# Recognizing a strand edge on a Paramecium SPRY domain

An exposed strand edge poses a double chemical problem: its backbone offers hydrogen bonds only in fixed directions, while the surrounding side chains mix hydrocarbon with charge. The target here was a SPRY domain-containing protein from Paramecium, possibly a single domain of it, and the binder was an 87-residue miniprotein.

Target sequence: MELDKVNFLSFYSFQIHQYNKTLTFSNTYKHSECQVSEAAKLVSSVGNSGYYFCVCEQAIPKTGKIQFTFQILTGSEWFVGIGFRDIMQKNNFGNCYNAGYGTYLIDNHCRSWSHHNKDVHDKYLSFKFTNNDIIRMEVSIEDKYIKWSRQNNPQLTFVQLAIDTSQELYPCVGFYQTAQIKILDCAIV

Starting binder: MTRRTVETDRYTLTAEADRDSDSGNPALQVAIGPPGDTDDLGSSSWFEFELRSDDEDELEEIREGLLEFVDEATADELIEAVRELAR

The predicted pose of the binder on its target:
Amino acid sequence: MELDKVNFLSFYSFQIHQYNKTLTFSNTYKHSECQVSEAAKLVSSVGNSGYYFCVCEQAIPKTGKIQFTFQILTGSEWFVGIGFRDIMQKNNFGNCYNAGYGTYLIDNHCRSWSHHNKDVHDKYLSFKFTNNDIIRMEVSIEDKYIKWSRQNNPQLTFVQLAIDTSQELYPCVGFYQTAQIKILDCAIV
Amino acid sequence: MTRRTVETDRYTLTAEADRDSDSGNPALQVAIGPPGDTDDLGSSSWFEFELRSDDEDELEEIREGLLEFVDEATADELIEAVRELAR
């Protein structure tokens, strides 16, 4: 066993543990109508007339496949995906589903949304989901994709989008009006 | 089973109606990539629409999604292929 290999493995194990342990919604990088609670694992929109977005505090690692699990709680319209934090902030974390507004998303009305690819933006290419559903989201910066599925049968229905990886990407969620989403888990594959 | 390819100046779309190999349910798999190439992981997107019941409302939702990319005749052919699998 090489000393360099042992040190390398220990370093990566520590980074993986820290990311899994600390993934949280940001109390700063969010729309003002979003409230973060429950050790920053829950985000609640209290707005009543618009679309509001919140990012996670930690950037997605540039290596490996990262699987995120979000539980859909209260509300009627939700977005789940990733985004360019600086671009979303420039738009005050409002209406971030728009083309060029920095996100890659699905919503519960079967639509996919892409920051850069108009051919898959605002298209009926996703699946329905609702209250209490658990959405699995897999991201690979290396392979330049994001893939969503429902957790209880992830091979049955999925959406996979090509993504622009030229800037740091963050997990994010969005809401129409009053709604809630919760981080359940994340893991490196 | 039933497969169709649509080429445009902006993208190539391939749609295939067949049973999902894991569930056995009728499904439509769609790949959208750059013109002439749907196999590049970094530039292509893939979608699967699965019919979980024989509800015609589900088929119409899939058809509406297809109509954003293909003409009505192509969409109807793909939907009929999914419907035949559901028998």
């Amino acid at each position: 066993m090489e000393l360099d290999k042992v040190n390398f493995l220990s370093f990566y194990s520590f980074q993986i543990h820290q990311y899994n342990k600390t993934l949280t919604f940001s109390n700063t990088y969010k729309h003002s109508e979003c409230q973060v609670s429950e050790a920053a694992k829950l985000v609640s929109s209290v707005g009543n007339s618009g679309y509001y977005f919140c990012v996670c505090e930690q950037a997605i690692p540039k290596t490996g496949k990262i699987q995120f699990t979000f539980q859909i709680l209260t509300g009627s319209e939700w977005f789940v995906g990733i985004g360019f934090r600086d671009i979303m902030q420039k738009n005050n974390f409002g209406n971030c589903y728009n083309a060029g507004y920095g996100t890659y998303l699905i919503d519960n009305h079967c639509r996919s949304w892409s920051h850069h690819n108009k051919d898959v933006h605002d298209k009926y290419l996703s699946f329905k989901f609702t209250n209490n559903d658990i959405i699995r989201m897999e991201v690979s910066i290396e392979d330049k994709y994001i893939k969503w599925s429902r957790q209880n049968n992830p091979q049955l229905t999925f959406v996979q989008l090509a993504i622009d990886t030229s800037q740091e990407l963050y997990p994010c969620v969005g809401f129409y009006q009053t709604a809630q989403i919760k981080i359940l888990d994340c893991a490196i594959v | 089973m039933t497969r169709r390819t649509v080429e445009t100046d902006r993208y190539t779309l391939t749609a295939e109606a067949d049973r999902d190999s894991d569930s056995g349910n009728p499904a439509l798999q769609v790949a959208i990539g750059p013109p002439g190439d749907t196999d590049d992981l970094g530039s292509s997107s893939w979608f699967e629409f699965e019919l979980r019941s024989d509800d015609e409302d589900e088929l119409e939702e899939i058809r509406e999604g297809l109509l954003e990319f293909v003409d009505e005749a192509t969409a109807d052919e793909l939907i009929e292929a999914v419907r035949e699998l559901a028998r």

All structures and binding outcomes were computed, not measured. Each design was built on the reference, the best design up to that point, and compared with it. Residues numbered above 100 belong to the target, and all others to the binder.

## 1. E58N+E61K

In the binder's first helix, E58 had no steady partner and E61 formed a salt bridge with K128. With E58N+E61K, the modelled complex seemed far more tightly bound, and this design became the reference. N58 hydrogen-bonded to the backbone of S126 and K128 and lay against F127, while K61 rested on C110 and Y124. An amide can both donate and accept hydrogen bonds, which probably suited this backbone, although neither change was tested alone.

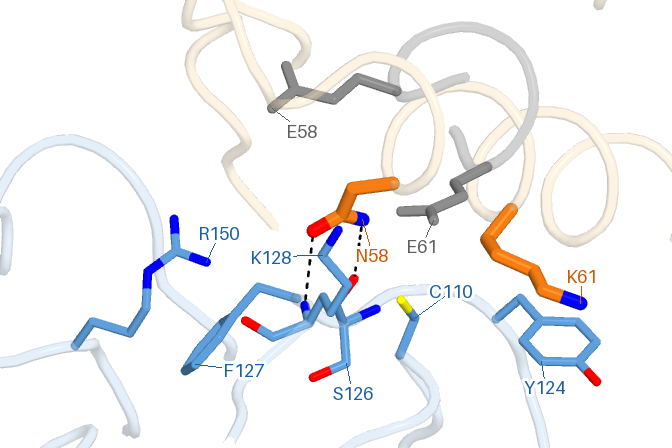
E58N+E61K near C110, Y124 and S126–K128, with old side chains gray, new ones orange and target residues blue. Throughout, dashed lines are the polar contacts of just the one model drawn; the discussion ignores those that don't recur across predictions.

## 2. E50Y+N58H

E50, on the binder's fourth strand, made backbone hydrogen bonds with L156 and T157, and N58 bonded to S126 and K128. E50Y+N58H was predicted to underperform the reference by far. The binder shifted and these bonds disappeared, leaving Y50 against Q155 and H58 against F127. The rings may have fitted poorly where close backbone approach was needed.

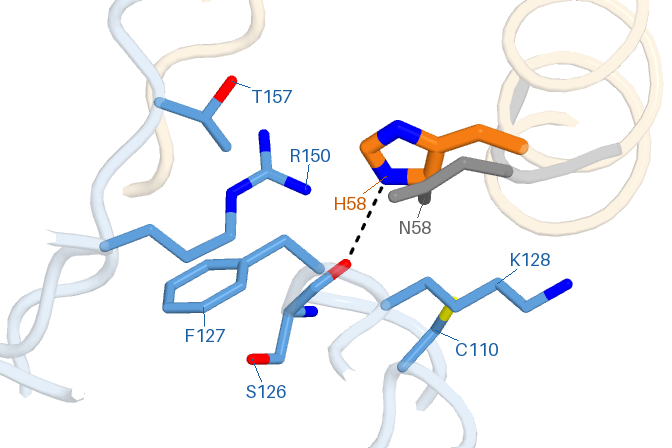
N58H beside S126, F127 and K128.

## 3. G42E+F47D

G42, in a loop, grazed D143, K144 and A162, while F47, on the fourth strand, lay against L125, S126 and V159. The G42E+F47D variant was expected to bind far less avidly. In a shifted pose, E42 found no steady partner, and D47 bonded to N117 and A162 beside V120 and L161. Replacing a ring with a carboxylate on this hydrophobic patch was probably costly.

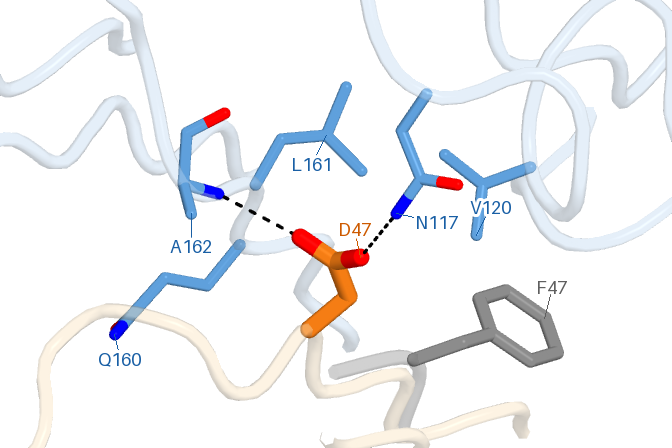
F47D among N117, V120, L161 and A162.

## 4. S23V+E68F

Loop residue S23 brushed L156, and helical E68 formed a salt bridge with K123. The affinity of S23V+E68F was estimated to be lower than the reference's. V23 met L156 and F68 still touched K123, but the added hydrophobic contact apparently did not repay the lost charge pair.

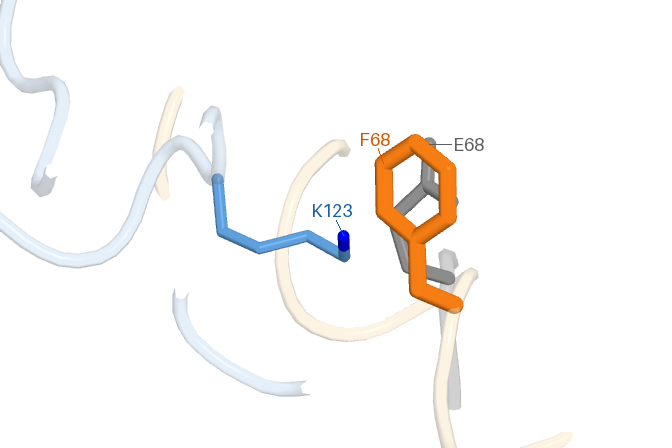
E68F beside K123.

## 5. S45F+F47V

S45, on the fourth strand, touched L161 and bonded to the A162 backbone, while F47 covered L125, S126 and V159. If S45F+F47V was introduced, binding was predicted to weaken greatly. F45 spread over V120, L125, V159 and L161, whereas V47 reached only V159. Moving the ring along the strand apparently could not replace the original pairing of small hydroxyl and large aromatic.

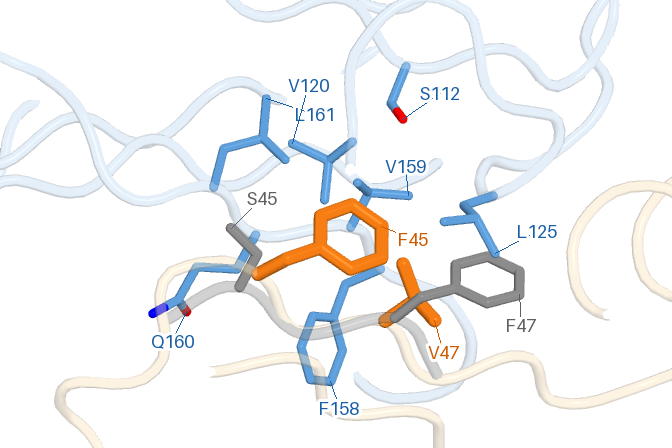
S45F+F47V facing V120, L125, V159 and L161.

## 6. F47Y+E48R

F47 lay on L125, S126 and V159, and E48 paired with the F158 backbone while touching its ring. Introducing F47Y+E48R decreased the predicted affinity. Both positions kept their contacts, and Y47 added a bond to the S126 backbone. Elsewhere, contacts of S44 with A162 and D57 with K128 lapsed, suggesting a subtly disturbed fit.

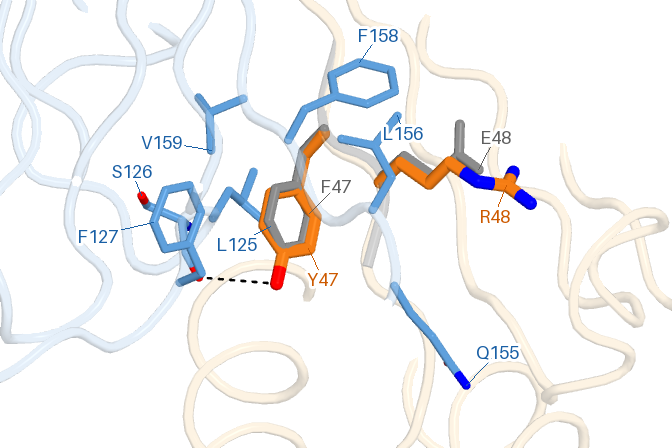
F47Y+E48R near L125, S126, F158 and V159.

## 7. E64M+E68D

Along the first helix, E64 skimmed Y124 and E68 paired with K123. With E64M+E68D, the computed complex seemed far more loosely bound. M64 settled on Y124 and D68 retained the salt bridge. Although D57 lost contact with K128, the contacts did not explain so large a decline.

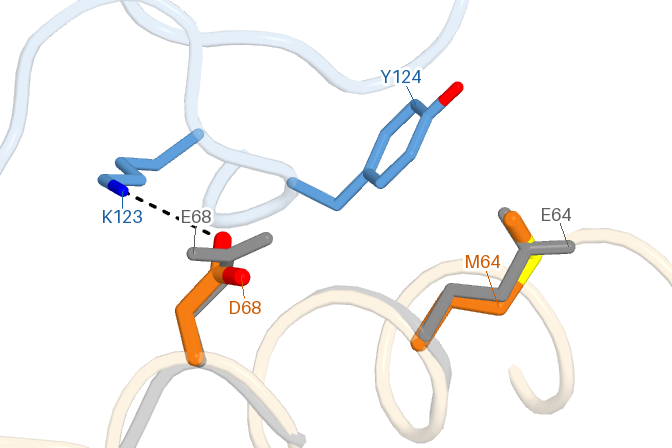
E64M+E68D beside K123 and Y124.

## 8. E50W+E64W

E50 held the backbone at L156 and T157, while E64 only grazed Y124. E50W+E64W underperformed the reference in the prediction. W50 lay on L156 and F158, and W64 on Y124, but backbone bonds vanished at position 50 and between S44–S45 and A162. As in design 2, an aromatic at 50 may have disturbed the strand pairing.

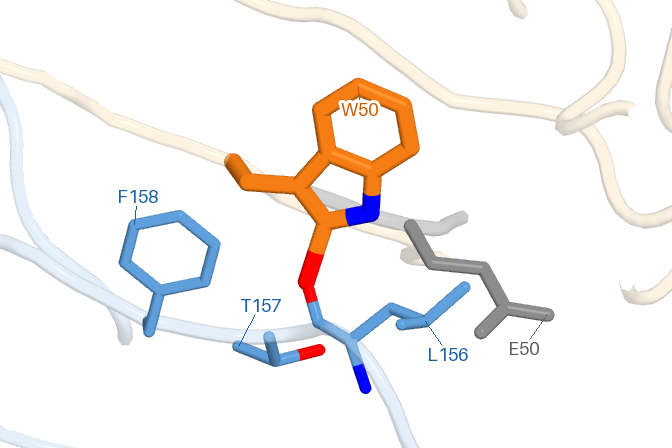
E50W beside L156, T157 and F158.

## 9. R52Q+F69R

Loop residue R52 sat near the like charge of R150, and helical F69 rested on K123 and L125. The R52Q+F69R variant was predicted to bind less avidly. Q52 touched Q155, while R69 kept the old contacts and bonded to the D119 backbone. Any relief from repulsion was perhaps outweighed by a new positive charge beside K123.

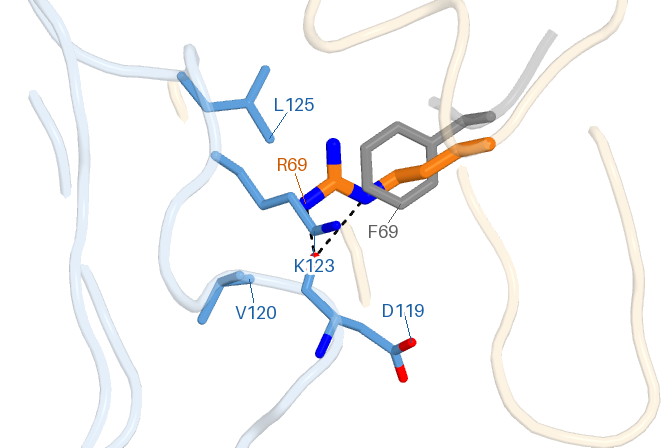
F69R among D119, V120, K123 and L125.

## 10. V30A+K61M

V30, on the third strand, lightly touched L125, and K61 lay against C110 and Y124. The estimated affinity of V30A+K61M fell far below the reference's. The binder could not be placed with confidence, so there were no reliable contacts to explain the loss.

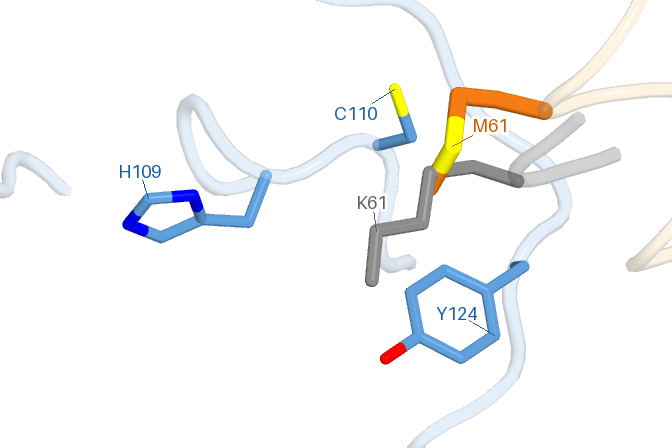
K61M near H109, C110 and Y124, in an uncertain pose.

## 11. W46K+N58E

W46, on the fourth strand, paired with the Q160 backbone and lay against that residue, while N58 bonded to S126 and K128. With W46K+N58E introduced, binding was expected to weaken greatly. K46 kept only the backbone pairing, and E58 merely brushed F127 and K128. Like histidine earlier, glutamate failed to reproduce asparagine's bonds, plausibly because of its different reach and chemistry.

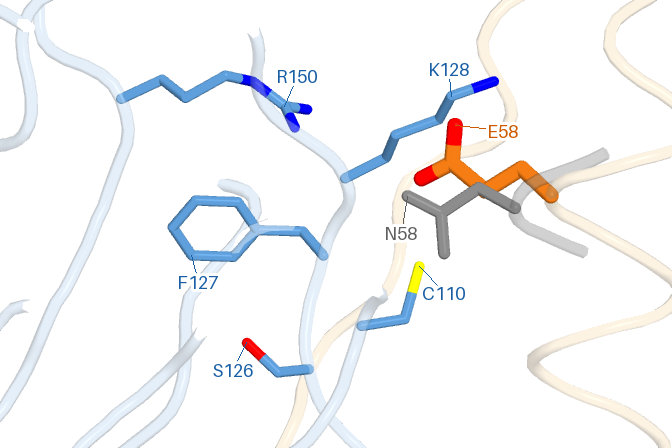
N58E beside S126, F127 and K128.

## 12. E48M+D55E

E48 paired with F158 and touched its ring, while loop residue D55 had no steady partner. Introducing E48M+D55E increased the predicted affinity, making this the reference. M48 preserved the pairing and contacted both L156 and F158, and E55 formed a salt bridge with R150. Methionine's flexible, nonpolar chain probably suited these hydrophobic neighbors better than glutamate or arginine, though the new bridge may also have contributed.

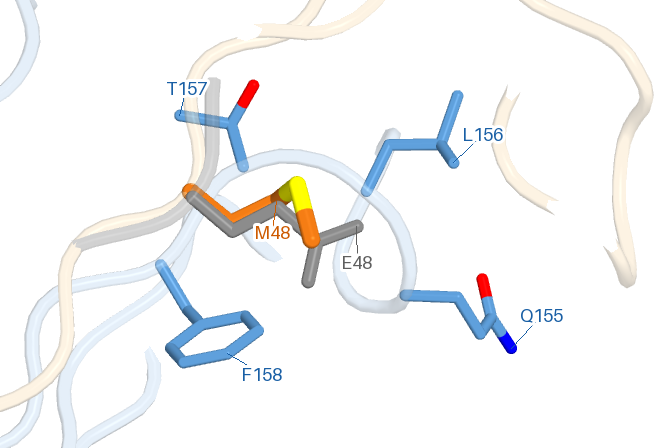
E48M beside L156 and F158.

## 13. D20Q+E55D

D20, on the second strand, touched L156, and E55 paired with R150. With D20Q+E55D, the modelled complex seemed more tightly bound, and this design became the reference. Q20 only grazed L156, the restored D55 gave up the bridge, and M48 lost its L156 contact. However, S44 regained its pairing with A162 and N58 lay against K128. The bridge thus appeared dispensable, though the source of the gain was unclear.

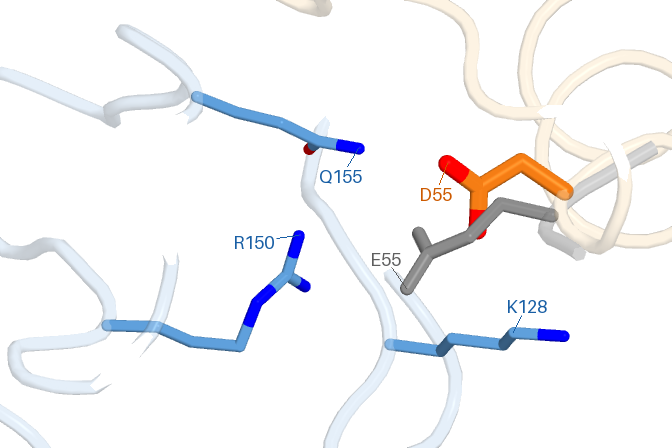
E55D near K128, R150 and Q155.

## 14. Y11K+W46H

Loop residue Y11 rested on D119, and W46 lay against Q160 while pairing with its backbone. Y11K+W46H was predicted to underperform the reference. K11 gained a salt bridge with D119, but H46, like K46 before it, kept only the backbone pairing. Tryptophan's broad face may have mattered more than the added charge pair.

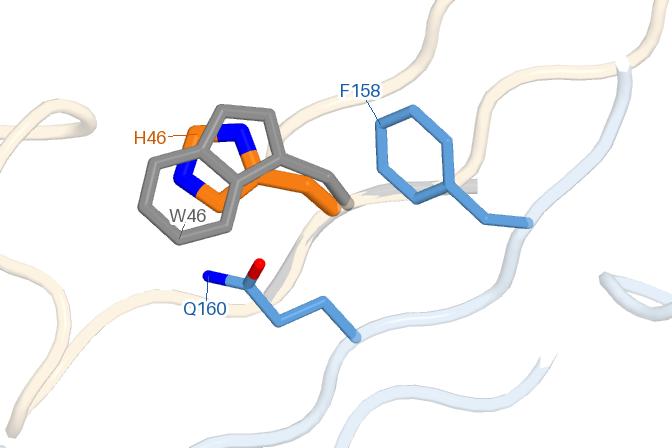
W46H beside F158 and Q160.

## 15. S45T+K61E

S45 touched L161 and bonded to A162, while K61 lay on C110 and Y124. The S45T+K61E variant was expected to bind far less avidly. T45 met V120 instead of serine's partners, and E61 regained the K128 bridge but left Y124. Threonine's extra methyl may have crowded the strand, and the restored bridge did not rescue the design.

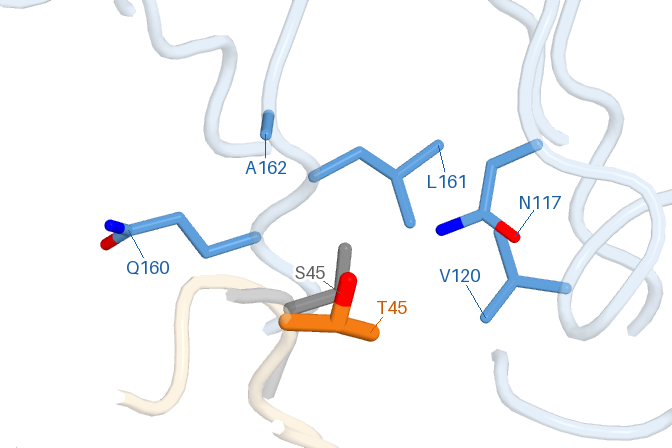
S45T near V120, L161 and A162.

## 16. D22N+D57Q

Loop residue D22 touched L156, and helical D57 formed a salt bridge with K128. The affinity of D22N+D57Q was estimated to be far lower than the reference's. N22 had no steady partner, Q57 only skimmed K128, and N58 lost contact with F127. Removing the charge pair may have loosened this end of the helix.

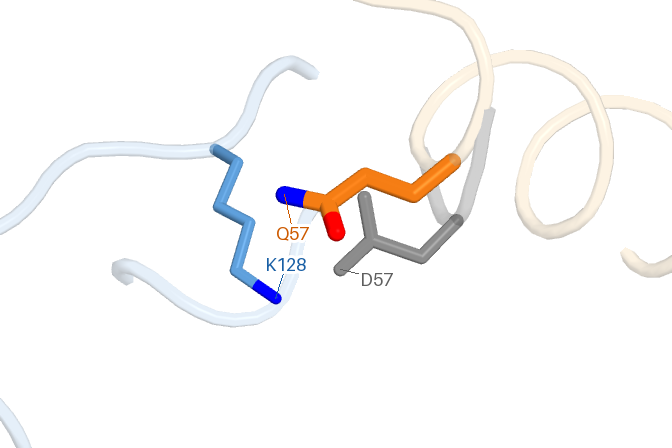
D57Q beside K128.

## What the target asked of a binder

Design 13 was the best overall, carrying D20Q+E48M+E58N+E61K. Its interface was confidently modelled, and it was predicted to bind far better than the starting binder.

Final binder: MTRRTVETDRYTLTAEADRQSDSGNPALQVAIGPPGDTDDLGSSSWFMFELRSDDEDNLEKIREGLLEFVDEATADELIEAVRELAR

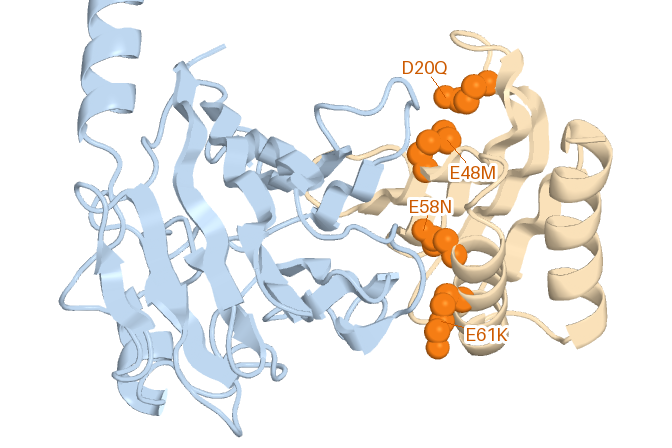
The final complex, with the target pale blue, the binder pale orange and the changed side chains as orange spheres.

Because changes came in pairs, individual preferences remained inferences. The predictions favored a binder strand, S44 to E50, paired with the target's L156–A162 edge. It carried a small serine at 45, tryptophan at 46 against Q160, phenylalanine at 47 over V120, L125, V159 and L161, and methionine at 48 against F158.

On the helix, they favored asparagine at 58 for the S126 and K128 backbone, lysine at 61 against C110 and Y124, acidic residues at 57 and 68 for K128 and K123, and phenylalanine at 69. They disfavored larger residues at 45, a carboxylate at 47, aromatics at 50, and new hydrophobic contacts or salt bridges gained at the expense of backbone hydrogen bonds.